# A nanobody interface with a polymer-forming cytoskeletal protein

Target sequence: MGRKEKKSSPKDTSIQSGEIRAFLGEGSKFEGTLVFDDIVRMDGHFQGSVTSTDTLIAGHSAQIQADIKVGTLILSGSFKGTIEARNKVELRAPAVVEGTIQTPVLVVEEGVVLNSSITMPTGQADFAGTAGATE

Starting nanobody (VHH): EVQLVESGGGLVQPGGSLRLSCAASGFTSDNYADHWVRQAPGKGLEWIGRILDGYSLKYAPSLKSLVTISRDNSKNTLYLQMNSLRAEDTATYYCVREDYLEGGGPTEHWGQGTTVTVSS

Predicted starting complex, target first:
Amino acid sequence: MGRKEKKSSPKDTSIQSGEIRAFLGEGSKFEGTLVFDDIVRMDGHFQGSVTSTDTLIAGHSAQIQADIKVGTLILSGSFKGTIEARNKVELRAPAVVEGTIQTPVLVVEEGVVLNSSITMPTGQADFAGTAGATE
Amino acid sequence: EVQLVESGGGLVQPGGSLRLSCAASGFTSDNYADHWVRQAPGKGLEWIGRILDGYSLKYAPSLKSLVTISRDNSKNTLYLQMNSLRAEDTATYYCVREDYLEGGGPTEHWGQGTTVTVSS
Repeated sequence: MGRKEKKSSPKDTSIQSGEIRAFLGEGSKFEGTLVFDDIVRMDGHFQGSVTSTDTLIAGHSAQIQADIKVGTLILSGSFKGTIEARNKVELRAPAVVEGTIQTPVLVVEEGVVLNSSITMPTGQADFAGTAGATE
Repeated sequence: EVQLVESGGGLVQPGGSLRLSCAASGFTSDNYADHWVRQAPGKGLEWIGRILDGYSLKYAPSLKSLVTISRDNSKNTLYLQMNSLRAEDTATYYCVREDYLEGGGPTEHWGQGTTVTVSS
């Protein structure tokens, strides 16, 4: 009779173990200041300001009224306020965006409603702008 | 039907360099972060770094000067370049895709791993 020893596969282990990550789920409401330096997913209501060196992903159920300063914003939900992104803003259907956007790269999916002033910093010769992207 | 397949492992001499590849198939979402992790024999998992959409790139502080992570989205392939390899870099290397799906928390997809052996 021998002791059976089975080595765990990597599939039984999460890379998120020991890290703090923020997730604002659908139905949550938050008012205040959010500061982070990793990836945050937001599906609820948020009012205030967001500051990050990294990425905010706002899902289709997100309703955001904020001043946002991030590396990258990926947004499918409703937004009103100001967006400053160092790298990229990507708007996905059915996003509705009102206010101002400053970003070197803007990607707009078909079906997005965009009622915003857009400023794109210069200085990148291979910069892929999507200003004027459509319906 | 989603799949991650690592390749490029093998035997390499100390001081050498190696580039690992991770081919992804069956994924349709653009909301993902791709990670490299490794597991040396008899040790736990060690996170190497990650990349999201080409702009969000982070490395473990101890490995930052030794490795480079890149991704070619046209080939749906993640890369890990390793330089100045030493015996302690002997490990099984895994790519992991963290998918940030709408309406839920992220899900992880793991490859099967590729083994790198650094030995004289």

## The site

The target was a polymer-forming cytoskeletal protein from Desulfuromonadales. Its site combined strand residues such as Ile39, Thr55 and Ile57 with charged neighbours including Asp38, Arg41, Asp54, Lys88 and Arg92. The binder's CDR loops lay over this surface, while its framework, His35 and the ends of CDR3 met the target's N-terminal stretch from Pro10 to Ile15.

All structures and outcomes here were predicted by computation and, though plausible, were not measured. Numbering runs sequentially along each chain and follows no antibody scheme. Each mutant was made from the best design so far, called the incumbent, and compared with it.

## CDR2 and the middle of CDR3

The first mutant carried Lys58→Arg in CDR2, where the lysine had hydrogen-bonded to the backbone of target Asp37. With arginine swapped in, the binder was predicted to bind much like the incumbent. Arg58 kept that bond and formed salt bridges with target Glu19 and Asp54, but the pose shifted and binder Glu108 lost its hydrogen bond to target Ser14. Gains and losses may have cancelled, and Lys58 stayed.

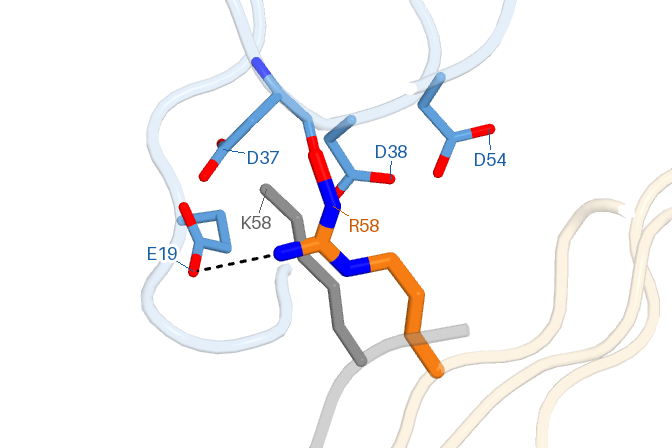
Lys58→Arg, with the old side chain in gray, the new one in orange, and target Glu19, Asp37, Asp38 and Asp54 in blue. Dashes in these pictures mark polar contacts in a single prediction; a bond that most other predictions lack is treated as absent in the text.

Leu52→Phe changed a CDR2 residue that had rested on target Ile39 and Thr55. In summary, it was a predicted improvement. Phe52 kept those partners and also reached target Ile57 and Ile74, while binder Lys58 gained a salt bridge to target Asp54. The larger ring probably covered more of this hydrophobic patch, shielding it from water. This mutant became the incumbent.

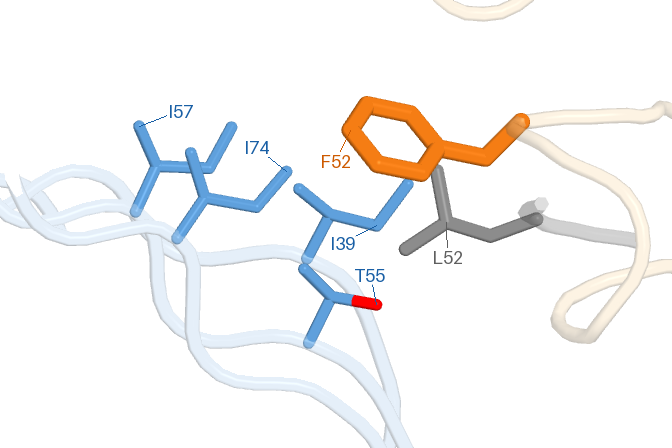
Leu52→Phe with target Ile39, Thr55, Ile57 and Ile74.

Gly103→Val altered a CDR3 residue whose backbone had hydrogen-bonded to target Asp43. The mutation was expected to weaken the complex. Val103 made no lasting contact with the target, and binder Asn31 came away from target Ile57. Glycine can adopt backbone angles that a branched residue resists, which may have let the loop approach the target. Gly103 was retained.

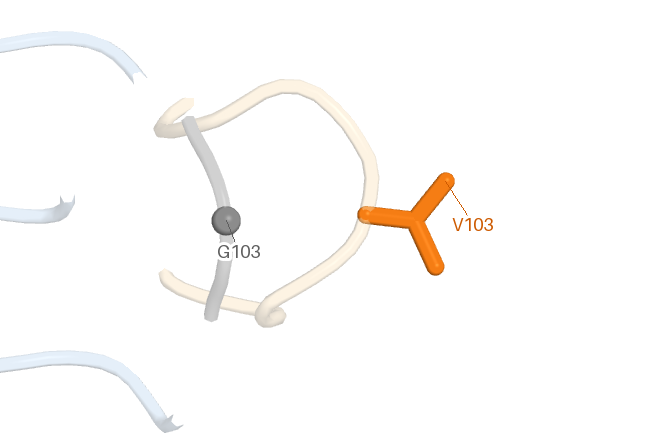
Gly103→Val, with the old binder laid onto the new pose and no target residue near enough to draw.

The next mutant combined Phe52→Leu, on the hydrophobic patch, with Ser56→Ala, at a serine that had hydrogen-bonded to target Asp54. The bottom line was far poorer predicted binding. Leu52 no longer reached target Ile57 or Ile74, and Ala56 only grazed target Asp54 and Thr55. The pose shifted, bringing binder Asp53 near the like-charged target Glu90, and binder Asn31, Gly103 and Trp110 lost contacts. Reduced packing and the missing hydroxyl could both have contributed, and neither mutation was kept.

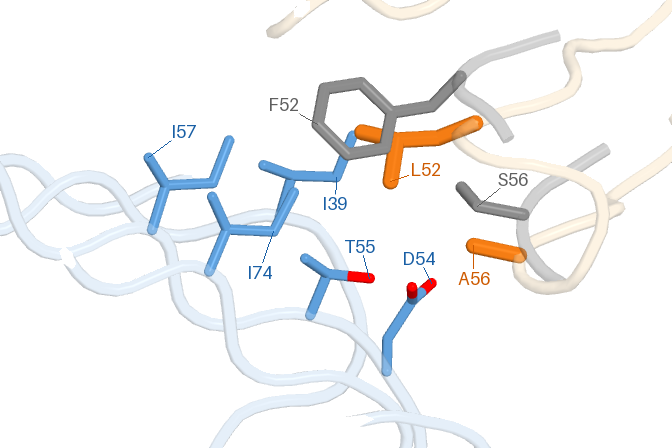
Phe52→Leu and Ser56→Ala with target Ile39, Asp54, Thr55, Ile57 and Ile74.

## Around target Ile15, His60 and Lys88

Gly54→Glu in CDR2 was paired with Glu98→Ile in CDR3. In the incumbent, Gly54 had no steady partner and Glu98 only brushed target Ile15. Predicted affinity increased relative to the incumbent. Ile98 packed against target Ile15, while Glu54 made only glancing contact with target Lys88. Replacing a charge with a hydrocarbon beside an isoleucine was a plausible cause, although neither mutation was tried alone. Both were carried forward.

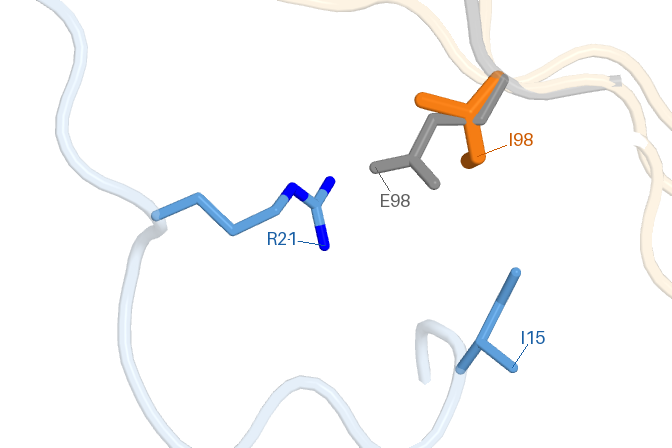
Glu98→Ile with target Ile15 and Arg21, the old binder laid onto the new pose.

Tyr100→Met and Glu108→Arg both fell in CDR3. Tyr100 had lain against target Ile39 and Ile57, its backbone bonded to target Arg41, and Glu108 had touched and hydrogen-bonded to target Ser14. Following these mutations, the modelled complex was less stable. Met100 kept the backbone bond but traded target Ile57 for Ile20, and Arg108 moved onto target Gln16. Binder Val37 took over from His35 against target Ile15, and binder Asn31 left target Ile57. The lost hydrogen bond and thinner cover of Ile57 may have mattered, and the pair was dropped.

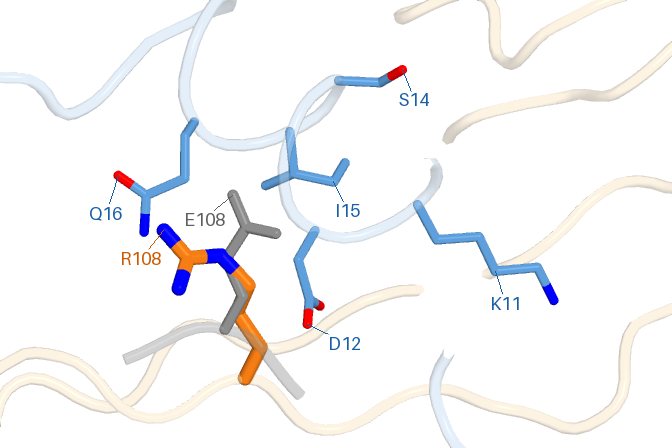
Glu108→Arg with target Lys11, Asp12, Ser14, Ile15 and Gln16.

Ser56→Asn came with Glu102→Asp. Ser56 had bonded to target Asp54, while Glu102 had sat against target Gly59 and His60, near Asp43, hydrogen-bonding to the histidine's side chain and backbone. With these swapped in, the design ended up a far weaker predicted binder. Asn56 nevertheless bonded to target Asp54 and Thr55, and Asp102 formed a salt bridge with target Arg41. The bond to the His60 backbone disappeared, as did that between binder Gly103 and target Asp43. The contacts did not readily explain so large a drop. The incumbent stood.

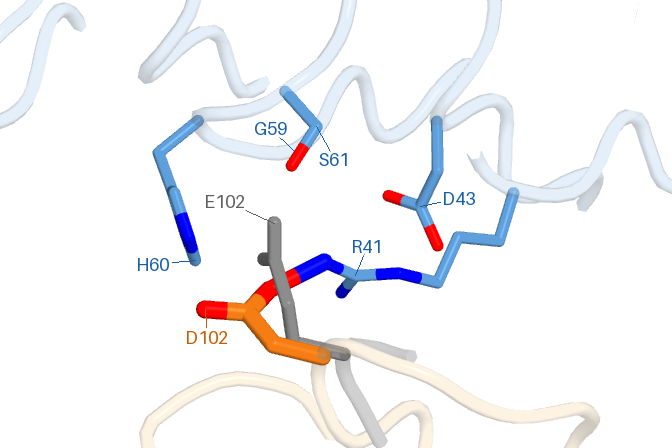
Glu102→Asp with target Arg41, Asp43, Gly59, His60 and Ser61.

Tyr55→His replaced a CDR2 ring that had leaned on target Asn87 and Lys88. This mutation was expected to weaken the complex. His55 touched only Asn87, and binder Gly103 lost its bond to target Asp43. The smaller, more polar ring was probably less able to cover the lysine's hydrocarbon stem, and Tyr55 was kept.

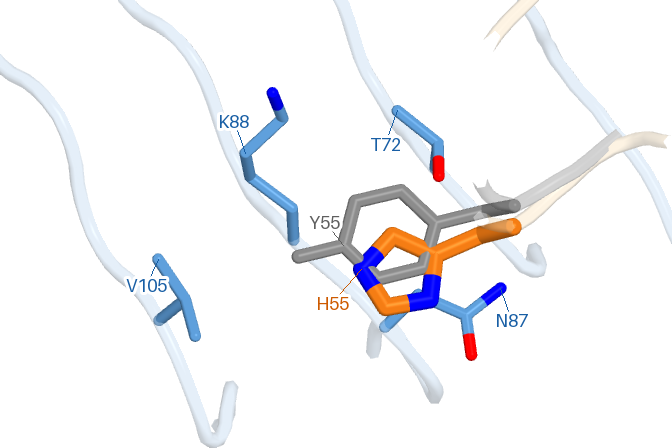
Tyr55→His with target Thr72, Asn87, Lys88 and Val105.

## CDR1 and CDR3

Asn31→Asp in CDR1 accompanied Gly105→Leu in CDR3. Asn31 had packed against target Ile57 and hydrogen-bonded to target Arg92, whereas Gly105 had scarcely reached target Phe23. The bottom line was improved predicted binding. Asp31 held on to Ile57 and formed a salt bridge with Arg92, and Leu105 settled against Phe23. Better charge pairing, added hydrophobic contact or both could have been responsible. The double mutant became the incumbent.

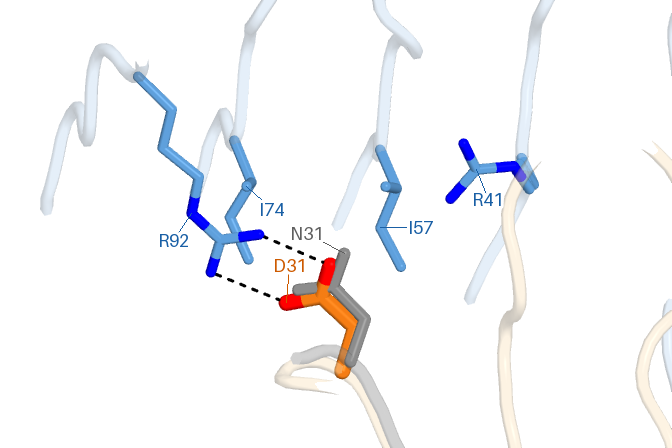
Asn31→Asp with target Arg41, Ile57, Ile74 and Arg92.

Another mutant joined Ala33→Val to Glu102→Asp. Ala33 had just skimmed target Ile39, and Glu102 by now had a salt bridge to target Arg41 alongside its bonds to target His60. Computed affinity decreased against the incumbent. Val33 packed against Ile39, and Asp102 preserved the glutamate's polar contacts but lay close to target Asp43. Repulsion between the acids or crowding by valine was possible, though the contacts gave no clear answer. Neither mutation went forward.

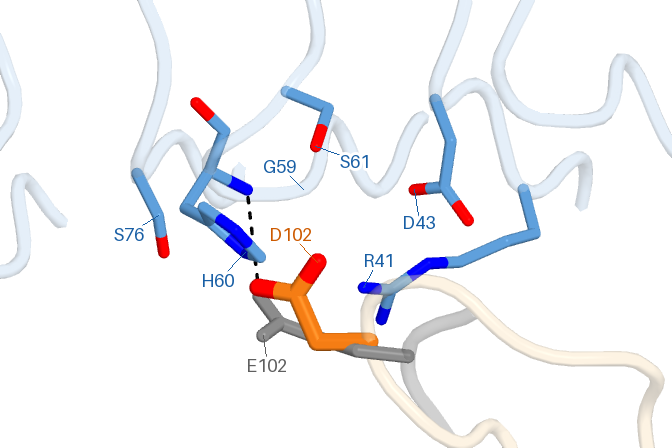
Glu102→Asp with target Arg41, Asp43, Gly59, His60 and Ser76.

Asp30→Glu and Pro106→Glu were tried together. Asp30 had been in only marginal contact with target Arg92, and Pro106 had rested on target Ile20. Following the mutations, the modelled complex was about equally stable. In a shifted pose, Glu30 formed a salt bridge with Arg92, and binder Gly103, Gly104 and Glu106 made backbone-to-backbone hydrogen bonds with target Glu26, Phe23 and Arg21, respectively. However, binder Leu105 left target Phe23 and binder Glu108 left target Ser14. The exchange appeared roughly even, and the incumbent remained.

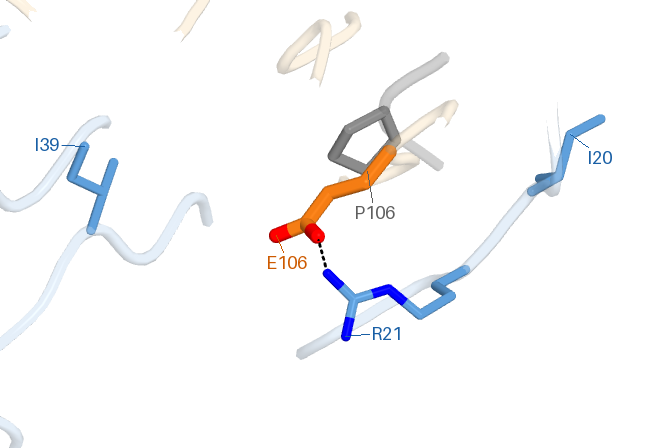
Pro106→Glu with target Ile20, Arg21 and Ile39.

## The CDR2 face and the flanks of CDR3

Lys58→Asn was combined with Val96→Leu. Lys58 had bonded to the backbone of target Asp37 and paired with target Asp54, and Val96 had packed against target Ile15. Swapping in both left a far weaker predicted binder. It could not be placed on the target with confidence, so no new contacts could be assigned. Losing a positive charge beside target acids, or crowding Ile15, might have been to blame. The mutant was set aside.

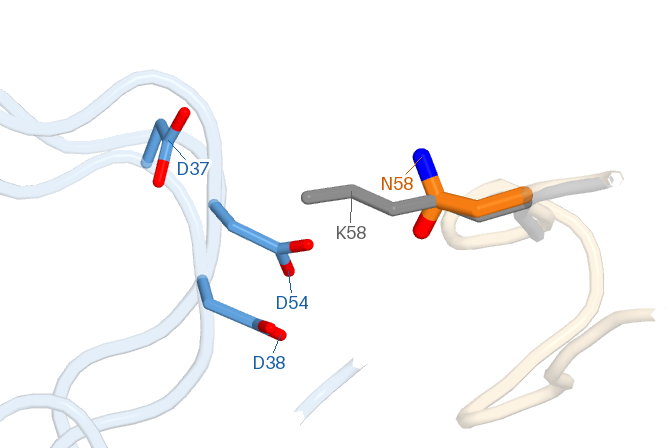
Lys58→Asn with target Asp37, Asp38 and Asp54, the mutant laid onto the earlier design's pose.

Tyr55→Leu returned to the ring lying on target Asn87 and Lys88. In summary, this was a large predicted setback. Leu55 reached only Asn87, and binder Glu102 lost its bond to the backbone of target His60. Both histidine and leucine had given up Lys88, suggesting that tyrosine's reach mattered more than hydrophobicity alone. Tyr55 again stayed.

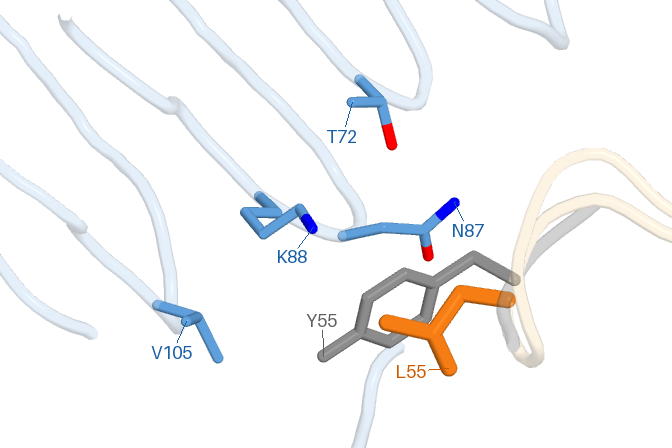
Tyr55→Leu with target Thr72, Asn87, Lys88 and Val105.

Phe52→Leu was next paired with Glu102→Ser. Phe52 had spanned the hydrophobic patch, and Glu102 had engaged target Arg41 and His60. The pair was expected to weaken the complex greatly. Leu52 touched only target Thr55, and Ser102 retained just a hydrogen bond to the His60 side chain. A salt bridge gained between binder Asp53 and target Lys88 apparently could not offset the lost packing and charge pairing. Neither mutation was adopted.

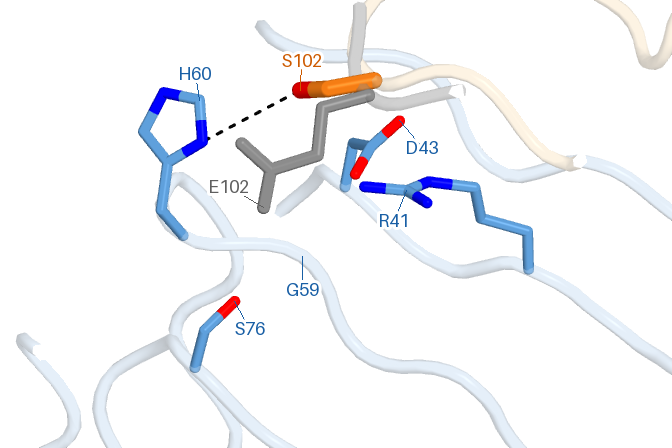
Glu102→Ser with target Arg41, Asp43, Gly59, His60 and Ser76.

Phe52→Leu, on the same patch, was also tried with Glu108→Asp, where the glutamate had hydrogen-bonded to target Ser14 and the backbone of target Ile15. The bottom line was much poorer predicted binding. Leu52 again held only target Thr55, and Asp108 found no steady partner. Binder Glu102 lost its links to target Arg41 and the His60 backbone, although binder Asp31, Asp53 and Tyr55 picked up contacts. Both smaller side chains probably fell short of their partners, but their shares of the loss could not be separated. The incumbent was unchanged.

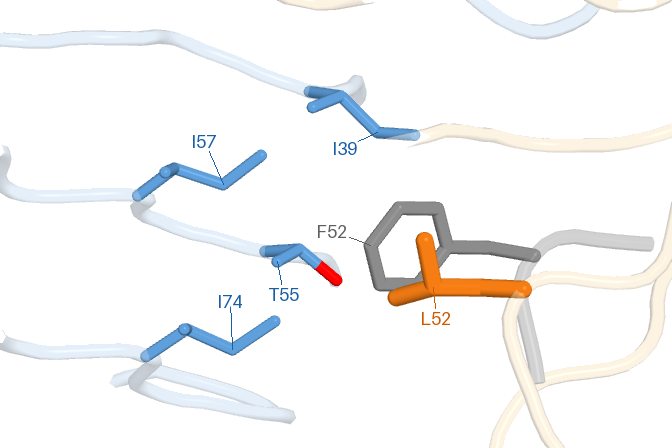
Phe52→Leu with target Ile39, Thr55, Ile57 and Ile74.

## The whole interface

The best design carried Asn31→Asp, Leu52→Phe, Gly54→Glu, Glu98→Ile and Gly105→Leu. It was predicted to bind far better than the starting nanobody, with a confidently modelled interface.

Final sequence: EVQLVESGGGLVQPGGSLRLSCAASGFTSDDYADHWVRQAPGKGLEWIGRIFDEYSLKYAPSLKSLVTISRDNSKNTLYLQMNSLRAEDTATYYCVRIDYLEGGLPTEHWGQGTTVTVSS

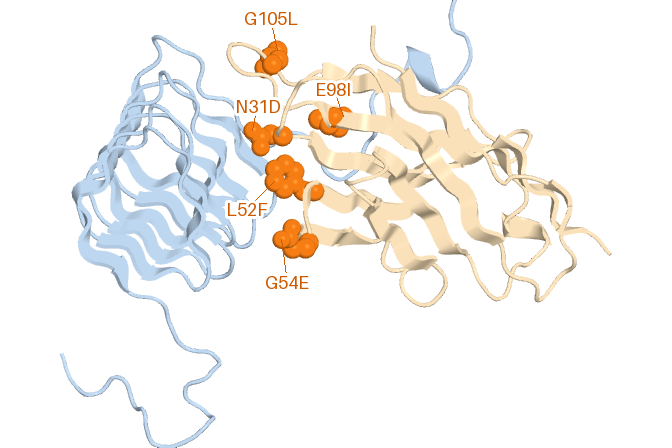
The final complex, with the target in pale blue, the binder in pale orange and side chains that differ from the start as orange spheres.

The predictions favored aromatic rings in CDR2: Phe52 across target Ile39, Thr55, Ile57 and Ile74, and Tyr55 on target Asn87 and Lys88. Single mutations supported both, as well as a flexible Gly103. Evidence from paired mutations favored hydrophobic Ile98 and Leu105 against target Ile15 and Phe23, and an acidic Asp31 beside target Arg92.

Around these, the preferred binder kept basic Arg50 and Lys58 and the Ser56 hydroxyl facing target Asp54, with full-length glutamates at 102 and 108 reaching target His60 and Ser14. The predictions argued against shrinking binder positions 52 or 55, putting valine at 103 and, less certainly, shortening either glutamate or reversing the charge at 108. Extra salt bridges brought no predicted gain when they came with a shifted pose and the loss of existing contacts.